# Fitting a nanobody to the strands and loops of YrbL

A protein surface that mixes hydrocarbon with polar groups poses a problem of exchange. Covering a nonpolar side chain releases water and is usually favorable, but covering a charge or a backbone amide costs hydration that the binder must repay. The site considered here, on the PhoP regulatory network protein YrbL from Pasteurella skyensis, has all of these close together, and the binder is a nanobody (VHH).

Target sequence: MIYLNNDLFIAQGSRRKCYQHPEDPNICIKIELEDKIRCENRRESRYINKWSDLDLIPISPPIRWIETNLGRGLAFQLIRDYSGEISKGIISYYNQSTINHQVLNNDLNIFKEKILKMPIPVRDLALSNVVYQRLTPNTGRFIIIDGIGKPTFITIKSHTRKKLLESFNNHFPDFT

Starting nanobody: EVQLVESGGGLVQAGGSLRLSCVASGILTNSNVLAWYRQPPGNERDWVATIYRDDTHYADSVKGRFTVSRDNAKNTLYLQMNSLEPEDTATYYCWDVIRSIWGQGTLVTVSS

Here is the predicted structure of the unmutated complex.
Amino acid sequence: MIYLNNDLFIAQGSRRKCYQHPEDPNICIKIELEDKIRCENRRESRYINKWSDLDLIPISPPIRWIETNLGRGLAFQLIRDYSGEISKGIISYYNQSTINHQVLNNDLNIFKEKILKMPIPVRDLALSNVVYQRLTPNTGRFIIIDGIGKPTFITIKSHTRKKLLESFNNHFPDFT
Amino acid sequence: EVQLVESGGGLVQAGGSLRLSCVASGILTNSNVLAWYRQPPGNERDWVATIYRDDTHYADSVKGRFTVSRDNAKNTLYLQMNSLEPEDTATYYCWDVIRSIWGQGTLVTVSS
């Protein structure tokens, strides 16, 4: 049984709180809020062990169920920069960035292409669900940390790909 | 499943040198981002160095003394440690940043 306290707290979304694992710095634990319908963890748990090539799939993968003092949680890979810092959300890079905007735009295009090619169910590409993992001081990659495993699967048909691309472009503006 | 195994740790006198190895069970490519961390006794793991393709980056405490390198043909990451100080005493871990896989660690003890 894992003990979670407020010092381990990372963030809260609409349905879950996210905590750092007390012993493994590369794991975060998502705990569903008591006053919400508890289905996000079950839905995402279906993808445990489904992704073996993280170079091709830009997601934070679910790993395993974990029993905690706050209830049963779902463990995910905690995305960290090369320096060990928890990777910051894409929104931070629109507001201020030490990284060249052309580099960020190139990385955003790579991310877009990976999403269009990957066979996983990506329903909602919101800015709040994406972080930038810095791989060096000047380079990195965008990673989806939430919103996978929804029952609505975006299938690869010509119309579906065009709609996904339009939705992406509407929600992810270029860095200026 | 990829595994990382460190070796080359041991006891060394201050001012000495040591070379650590980390062997991966899977194939290493230029798309891997590989790092060294260390955990001093009773403390948290601290970042030491990272290599991505030809880019190397170091913590300030080890710049100029440590060199990270890789040999993809041997699936091996190296850490050359020179001018060792007692403060470098720690268990050293290799880490695949993208896959979030840790090795088991190798102990380095620097005596004064």
């Amino acid at each position: 049984m894992i003990y979670l306290n407020n010092d381990l707290f990372i963030a809260q979304g609409s349905r879950r709180k996210c905590y750092q694992h007390p012993e493994d710095p590369n794991i975060c634990i998502k705990i569903e809020l008591e006053d919400k319908i508890r289905c996000e963890n079950r839905r995402e748990s279906r993808y445990i062990n489904k992704w073996s090539d993280l170079d091709l799939i830009p997601i934070s993968p679910p790993i395993r169920w974990i029993e905690t003092n706050l209830g049963r949680g779902l463990a995910f890979q905690l995305i960290r920069d090369y320096s060990g810092e928890i990777s910051k959300g894409i929104i931070s890079y629109y507001n201020q960035s030490t990284i060249n905007h052309q580099v960020l735009n190139n990385d955003l295009n790579i991310f877009k292409e990976k999403i269009l090619k990957m066979p996983i169910p990506v329903r909602d590409l919101a800015l709040s669900n994406v972080v930038y993992q810095r791989l060096t001081p000047n380079t990195g990659r965008f990673i989806i940390i939430d919103g996978i495993g929804k029952p609505t699967f975006i299938t690869i048909k010509s119309h579906t790909r065009k709609k996904l691309l339009e939705s992406f472009n509407n929600h992810f503006p270029d860095f200026t | 499943e990829v595994q990382l195994v460190e070796s080359g740790g041991g006891l060394v006198q201050a001012g000495g040198s040591l070379r650590l190895s980390c062997v991966a069970s899977g194939i290493l490519t230029n798309s891997n981002v590989l790092a060294w961390y260390r955990q001093p006794p009773g403390n948290e793991r601290d970042w030491v160095a990272t290599i991505y393709r030809d880019d190397t980056h170091y913590a300030d405490s080890v710049k100029g003394r440590f060199t990270v390198s890789r040999d993809n043909a041997k699936n091996t990451l190296y850490l050359q440690m020179n001018s060792l100080e007692p403060e470098d005493t720690a268990t050293y871990y290799c880490w695949d940043v993208i896959r979030s896989i840790w090795g088991q660690g190798t102990l380095v003890t620097v005596s004064s």

Residues are numbered sequentially along each chain, without an antibody numbering scheme. All structures and outcomes below are computed, so they describe a model's expectation of binding and involve no measurement.

In the starting complex, the nanobody's framework residues Y37 and W47 meet the target loop running from Y82 to G84. V33 in CDR1 and Y52 and H57 in CDR2 cover the target stretch from L135 to P137, while CDR3 reaches target L54, D55, Q77, R80 and R141. Each mutant is built on the working design, the best so far, and compared with it.

## S100Y

With S100Y in CDR3, predicted affinity is higher. The serine lies against target N26 and Q77 and hydrogen bonds to Q77. Tyrosine instead packs against target L54, Q77 and I79 and hydrogen bonds to R141, while the backbone hydrogen bond of binder I98 moves from target Q77 to R141. A ring tipped with a hydroxyl plausibly suits this mixed surface because it can cover hydrocarbon and still reach a polar partner. This mutant becomes the working design.

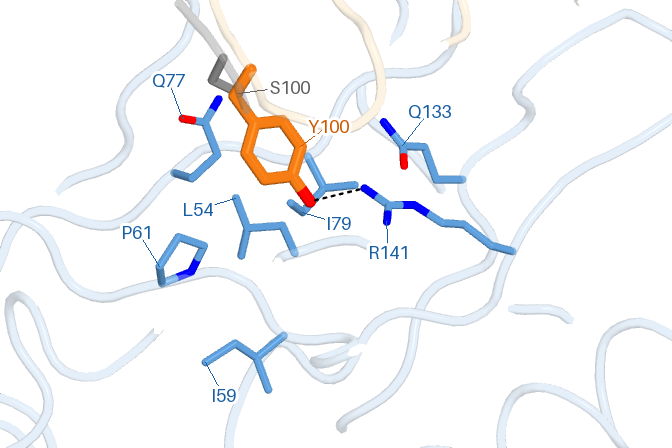
S100Y near target L54, Q77, I79 and R141, with the old side chain in gray, the new one in orange and target residues in blue. Throughout, dashed lines are the polar contacts of just the one model drawn; some don't hold up in repeat predictions, and the text doesn't count them.

## V97S

V97S, also in CDR3, gives a poorer predicted binder. Valine makes a backbone hydrogen bond to target Q133, whereas serine only grazes Q133 and R141. Binder Y37 also loses its hydrogen bonds to the backbone of target Y82 and G84. Serine has the same backbone groups as valine, so the branched side chain may help hold the main chain in place. V97 stays.

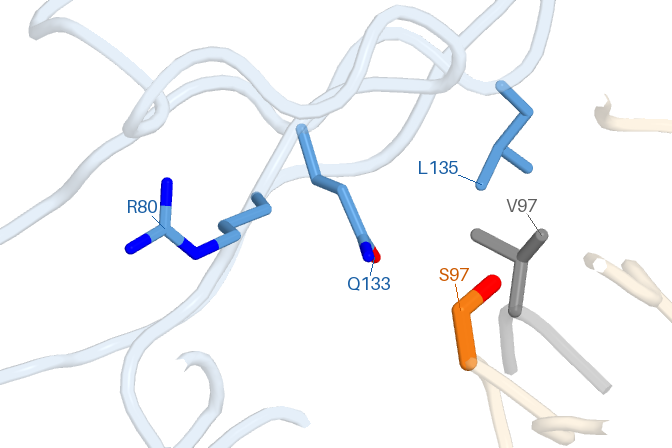
V97S beside target R80, Q133 and L135.

## Y52T

The CDR2 mutant Y52T is about as likely to bind as the working design, by the model. Threonine keeps the tyrosine's contact with target T136 and adds Y82. The pose shifts, and binder Y37 loses its hydrogen bonds to the target backbone as binder T50 gains one. The ring seems dispensable, perhaps because these changes offset one another, but the substitution is not kept.

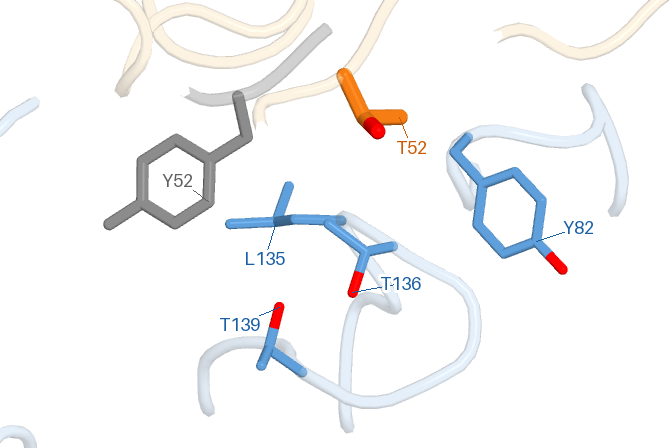
Y52T among target Y82, L135, T136 and T139.

## S31D + H57Y

The pair S31D + H57Y is inferior by the score. In CDR1, S31 hydrogen bonds to target D55, while aspartate finds no stable partner and may be repelled by that like charge. In CDR2, tyrosine covers target T136 and P137 just as histidine does. Binder V97 also loses its backbone bond to target Q133. Neither substitution is tested alone, so the cost cannot be assigned, and both are dropped.

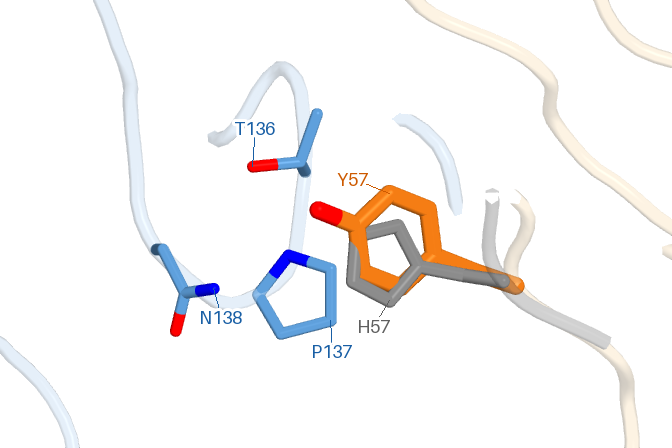
H57Y near target T136, P137 and N138.

## V97Q

Predicted affinity is much lower for V97Q. Glutamine reaches target L135, but the backbone bond to Q133 disappears. Binder W95 comes away from target R80 and Y82, and binder Y37 loses its bond to G84. A polar amide beside a leucine may be poorly compensated for lost water, and the disturbance appears to spread to neighboring contacts. Valine is retained.

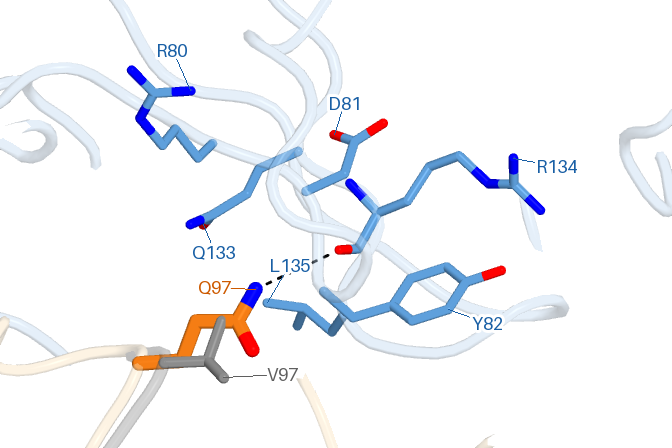
V97Q surrounded by target R80, Y82, Q133 and L135.

## H57S + V97T

By the model, H57S + V97T is far less likely to bind. Serine gives up the histidine's packing on target T136 and P137 and merely brushes the proline. Threonine, shaped like valine but more polar, keeps the backbone bond to target Q133, yet binder W95 again leaves target R80 and Y82. Lost coverage at 57, added polarity at 97 or both could be responsible. Neither is carried forward.

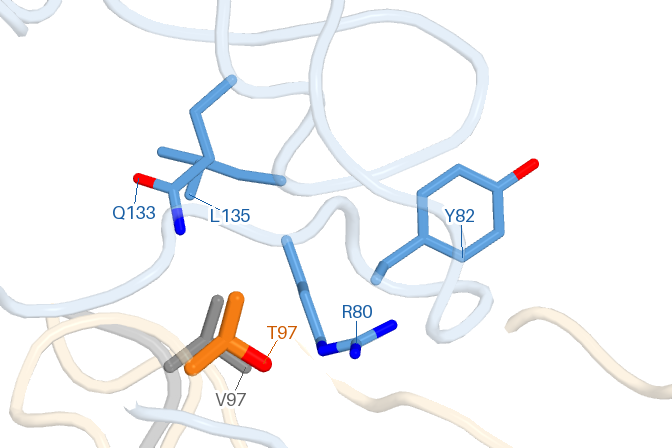
V97T next to target R80, Y82, Q133 and L135.

## I98V

Shortening a CDR3 side chain with I98V makes a poorer predicted binder. Isoleucine touches target D55, L135 and R141 and bonds to R141 through its backbone. Valine preserves both interactions with R141 but no longer reaches D55 or L135. A single carbon's worth of reach seems to matter, and I98 remains.

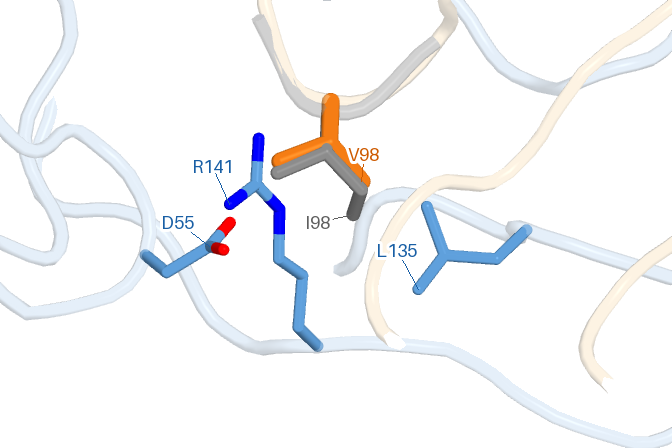
I98V facing target D55, L135 and R141.

## Y52W

Y52W is far inferior by the score. Tyrosine rests on target T136, whereas tryptophan contacts T139 instead. Since threonine is tolerated here and also touches T136, the larger ring may be too bulky to sit in that spot, although this exchange of contacts hardly explains so large a loss. The working design keeps Y52.

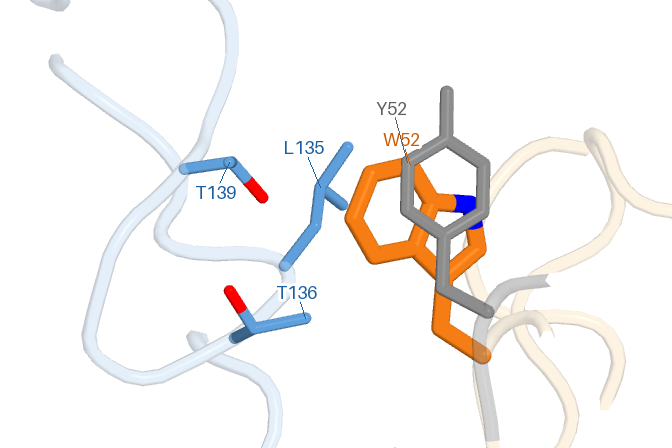
Y52W alongside target L135, T136 and T139.

## I98S

For I98S, predicted affinity is far lower. Isoleucine spans target D55, L135 and R141, but with serine the model cannot place the nanobody reliably, so there are no new contacts to interpret. Together with the valine mutant, this suggests that position 98 needs a side chain long enough to reach across the site. The mutant is discarded.

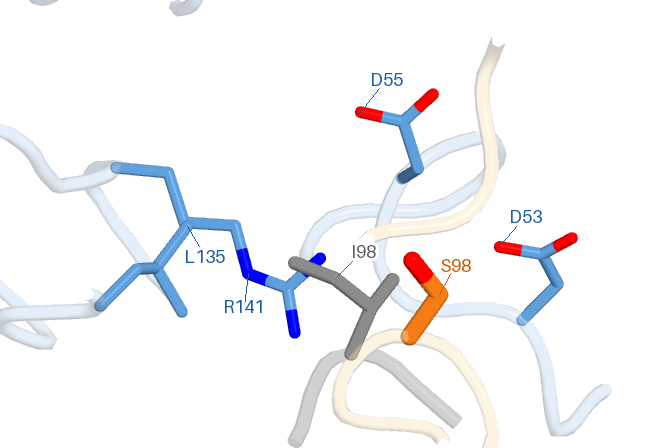
I98S with target D55, L135 and R141.

## V97I

V97I yields a better predicted binder. Where valine offers its backbone bond to target Q133, isoleucine is seen packing against target Y82 and L135. Binder Y100 also gains a hydrogen bond to the backbone of target I59, though binder T50 loses touch with Y82. The extra carbon probably fills a nonpolar gap, which fits the losses with serine and glutamine. I97 joins Y100 in the working design.

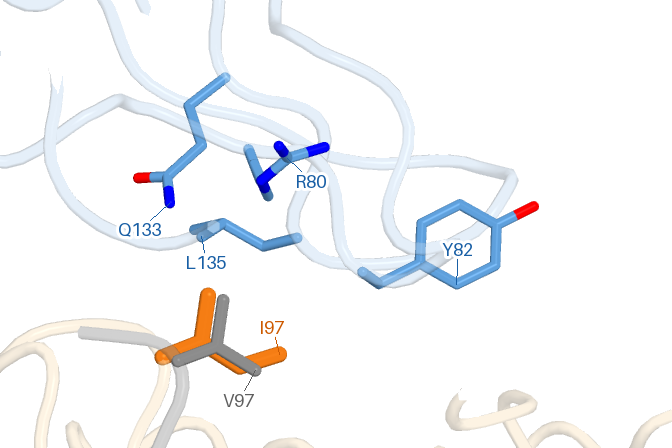
V97I near target Y82, Q133 and L135.

## I98Q

With I98Q the nanobody is much less likely to bind, by the model. Glutamine keeps the isoleucine's packing on target L135 and R141 and the backbone bond to R141, but loses D55, which forms a salt bridge with binder R99. Elsewhere, binder W95 leaves target Y82 and binder Y100 loses its bond to I59. In these surroundings glutamine appears to unsettle the rest of CDR3, at a cost the salt bridge does not repay. It is not adopted.

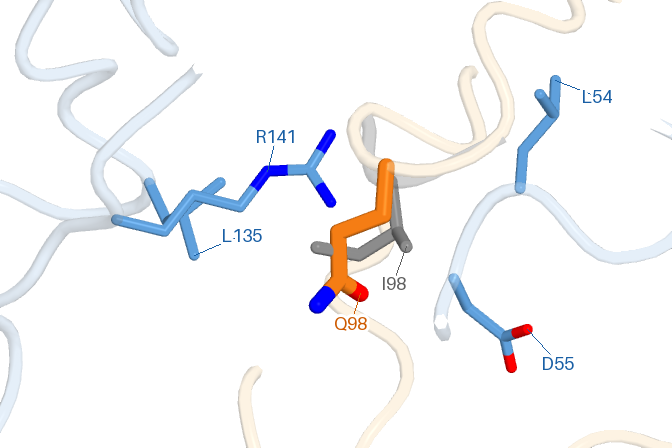
I98Q close to target L54, D55, L135 and R141.

## N30R + I98Q

N30R + I98Q is likewise far inferior by the score. Position 30 in CDR1 has no lasting contact with the target as either asparagine or arginine. Glutamine behaves as it does alone, holding target L135 and R141 while binder W95 and Y100 lose the same contacts as before. The arginine offers no evident rescue, and the pair is set aside.

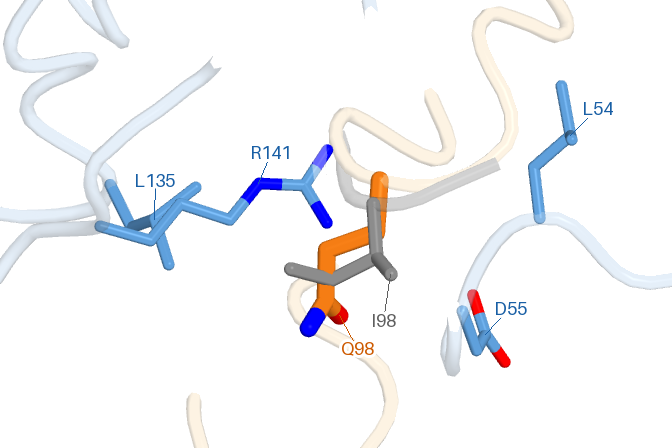
I98Q in the double mutant, with target L54, D55, L135 and R141.

## N30R

On its own, N30R leaves predicted affinity essentially unchanged. Neither side chain engages the target, so the added charge presumably faces solvent. This supports glutamine as the source of the loss in the preceding pair. N30 stays.

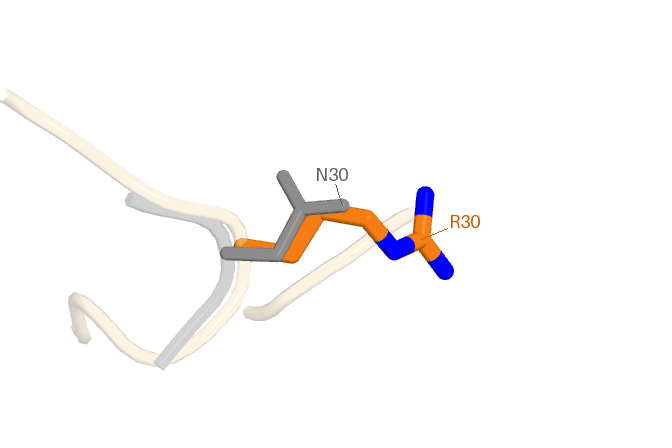
N30R, with no target residue close enough to be drawn.

## V33A + I98Q

The combination V33A + I98Q is more likely to bind, by the model. Alanine in CDR1 still touches target L135, as valine does. Glutamine trades the isoleucine's contact with target D55 for L56 while holding L135 and R141. Binder Y52 now packs on L135 too, and binder I97 makes the backbone bond to Q133, although Y100 leaves target L54.

Because I98Q alone is so costly, the reversal must depend on V33A. A smaller residue at 33 may let the surrounding loops settle more closely around target L135. Both substitutions enter the working design.

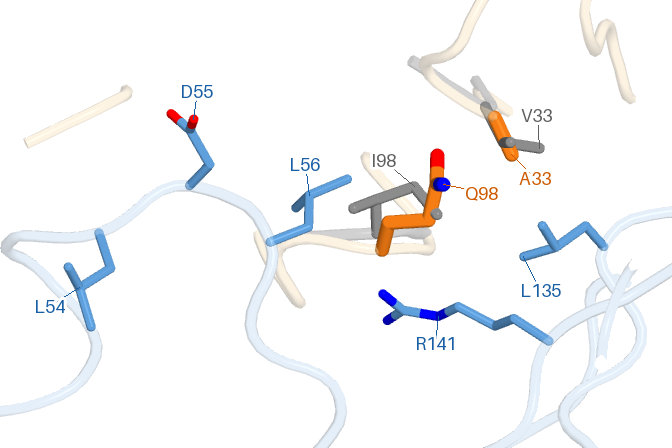
V33A + I98Q around target L56, L135 and R141.

## Q98I

Restoring isoleucine with Q98I gives a roughly equal predicted binder. The side chain returns from target L56 to D55, the interactions with L135 and R141 persist, and binder Y100 regains target L54. With alanine at 33, either residue serves at 98, which points to V33A as the source of the preceding gain. A substitution's cost can thus depend heavily on another position. The working design keeps Q98.

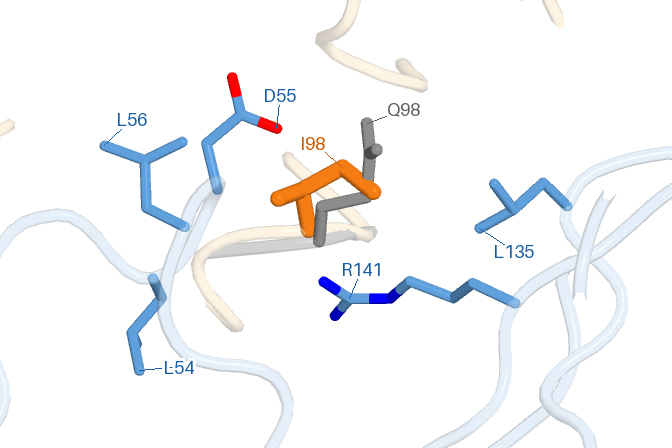
Q98I beside target D55, L56, L135 and R141.

## I97K

Predicted affinity is drastically lower with I97K. Isoleucine packs on target Y82 and L135 and makes the backbone bond to Q133, while the lysine mutant has no dependable modelled pose. Burying a positive charge at this largely nonpolar spot, near target R80, is likely to be expensive. I97 is retained.

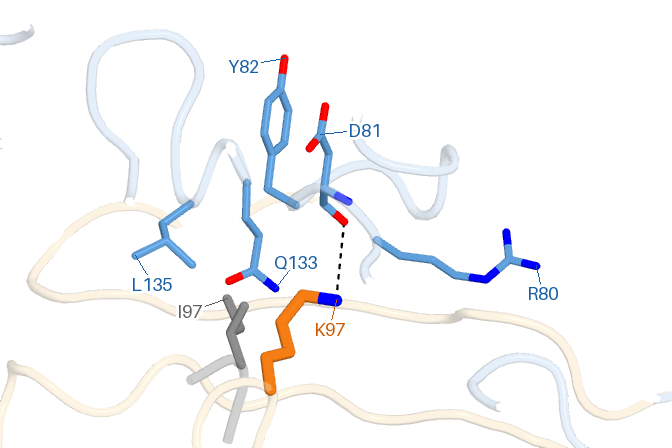
I97K among target R80, Y82, Q133 and L135.

## Y100N

Y100N is inferior by the score. Tyrosine packs against target P61, Q77 and I79 and hydrogen bonds to R141 and the backbone of I59, whereas asparagine keeps only a contact with Q77. Binder I97 also loses its bond to target Q133. Like the original serine, asparagine can hydrogen bond but seems too small to span this patch. Y100 stays.

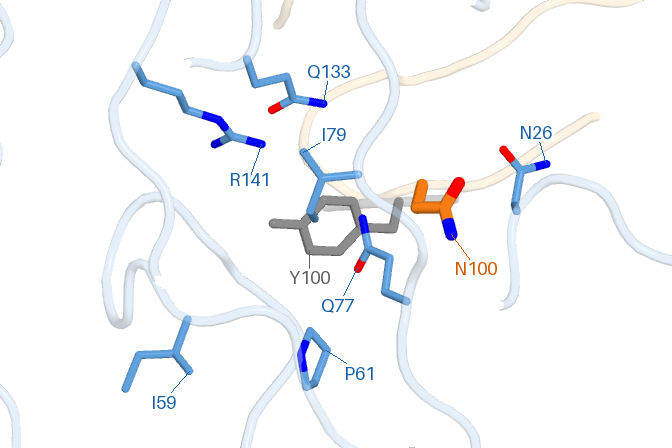
Y100N near target I59, P61, Q77, I79 and R141.

## What the predictions favor at this site

The best design overall carries V33A + V97I + I98Q + S100Y. It is a far better predicted binder than the starting nanobody, and its interface is modelled with confidence.

Final nanobody: EVQLVESGGGLVQAGGSLRLSCVASGILTNSNALAWYRQPPGNERDWVATIYRDDTHYADSVKGRFTVSRDNAKNTLYLQMNSLEPEDTATYYCWDIQRYIWGQGTLVTVSS

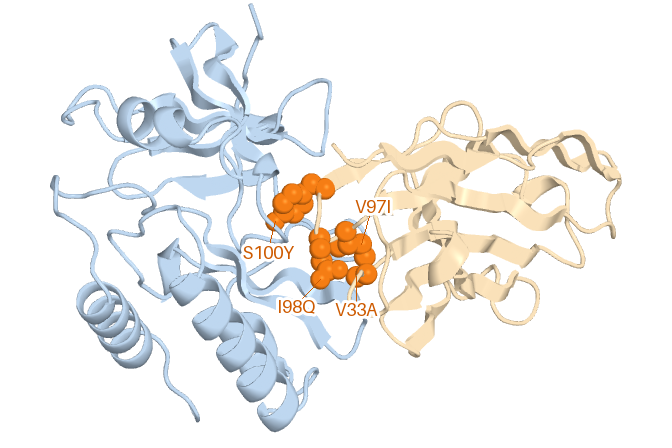
The whole final complex, with the target in pale blue, the binder in pale orange and the side chains that differ from the start as orange spheres.

The interface centers on target L135, which binder positions 33, 52, 97 and 98 all touch. The predictions favor a small side chain, alanine, at 33 and a branched hydrocarbon at 97, where isoleucine also reaches target Y82. Position 98 needs enough length to pack on target L135 while its backbone bonds to R141. Isoleucine serves with either residue tried at 33, and glutamine only with alanine. At 100, tyrosine is favored, with a ring to cover target P61, Q77 and I79 and the reach to hydrogen bond to I59 and R141.

Around this core, binder Y37, W47 and W95 hold the target loop from R80 to G84, and H57 covers target T136 and P137. These contacts look worth preserving, though none of these residues is substituted on its own. Position 52 accepts tyrosine or threonine, and arginine at 30 makes little difference.

The predictions argue against polar or charged side chains at 97, short ones at 98, glutamine at 98 together with valine at 33, small polar residues at 100 and tryptophan at 52.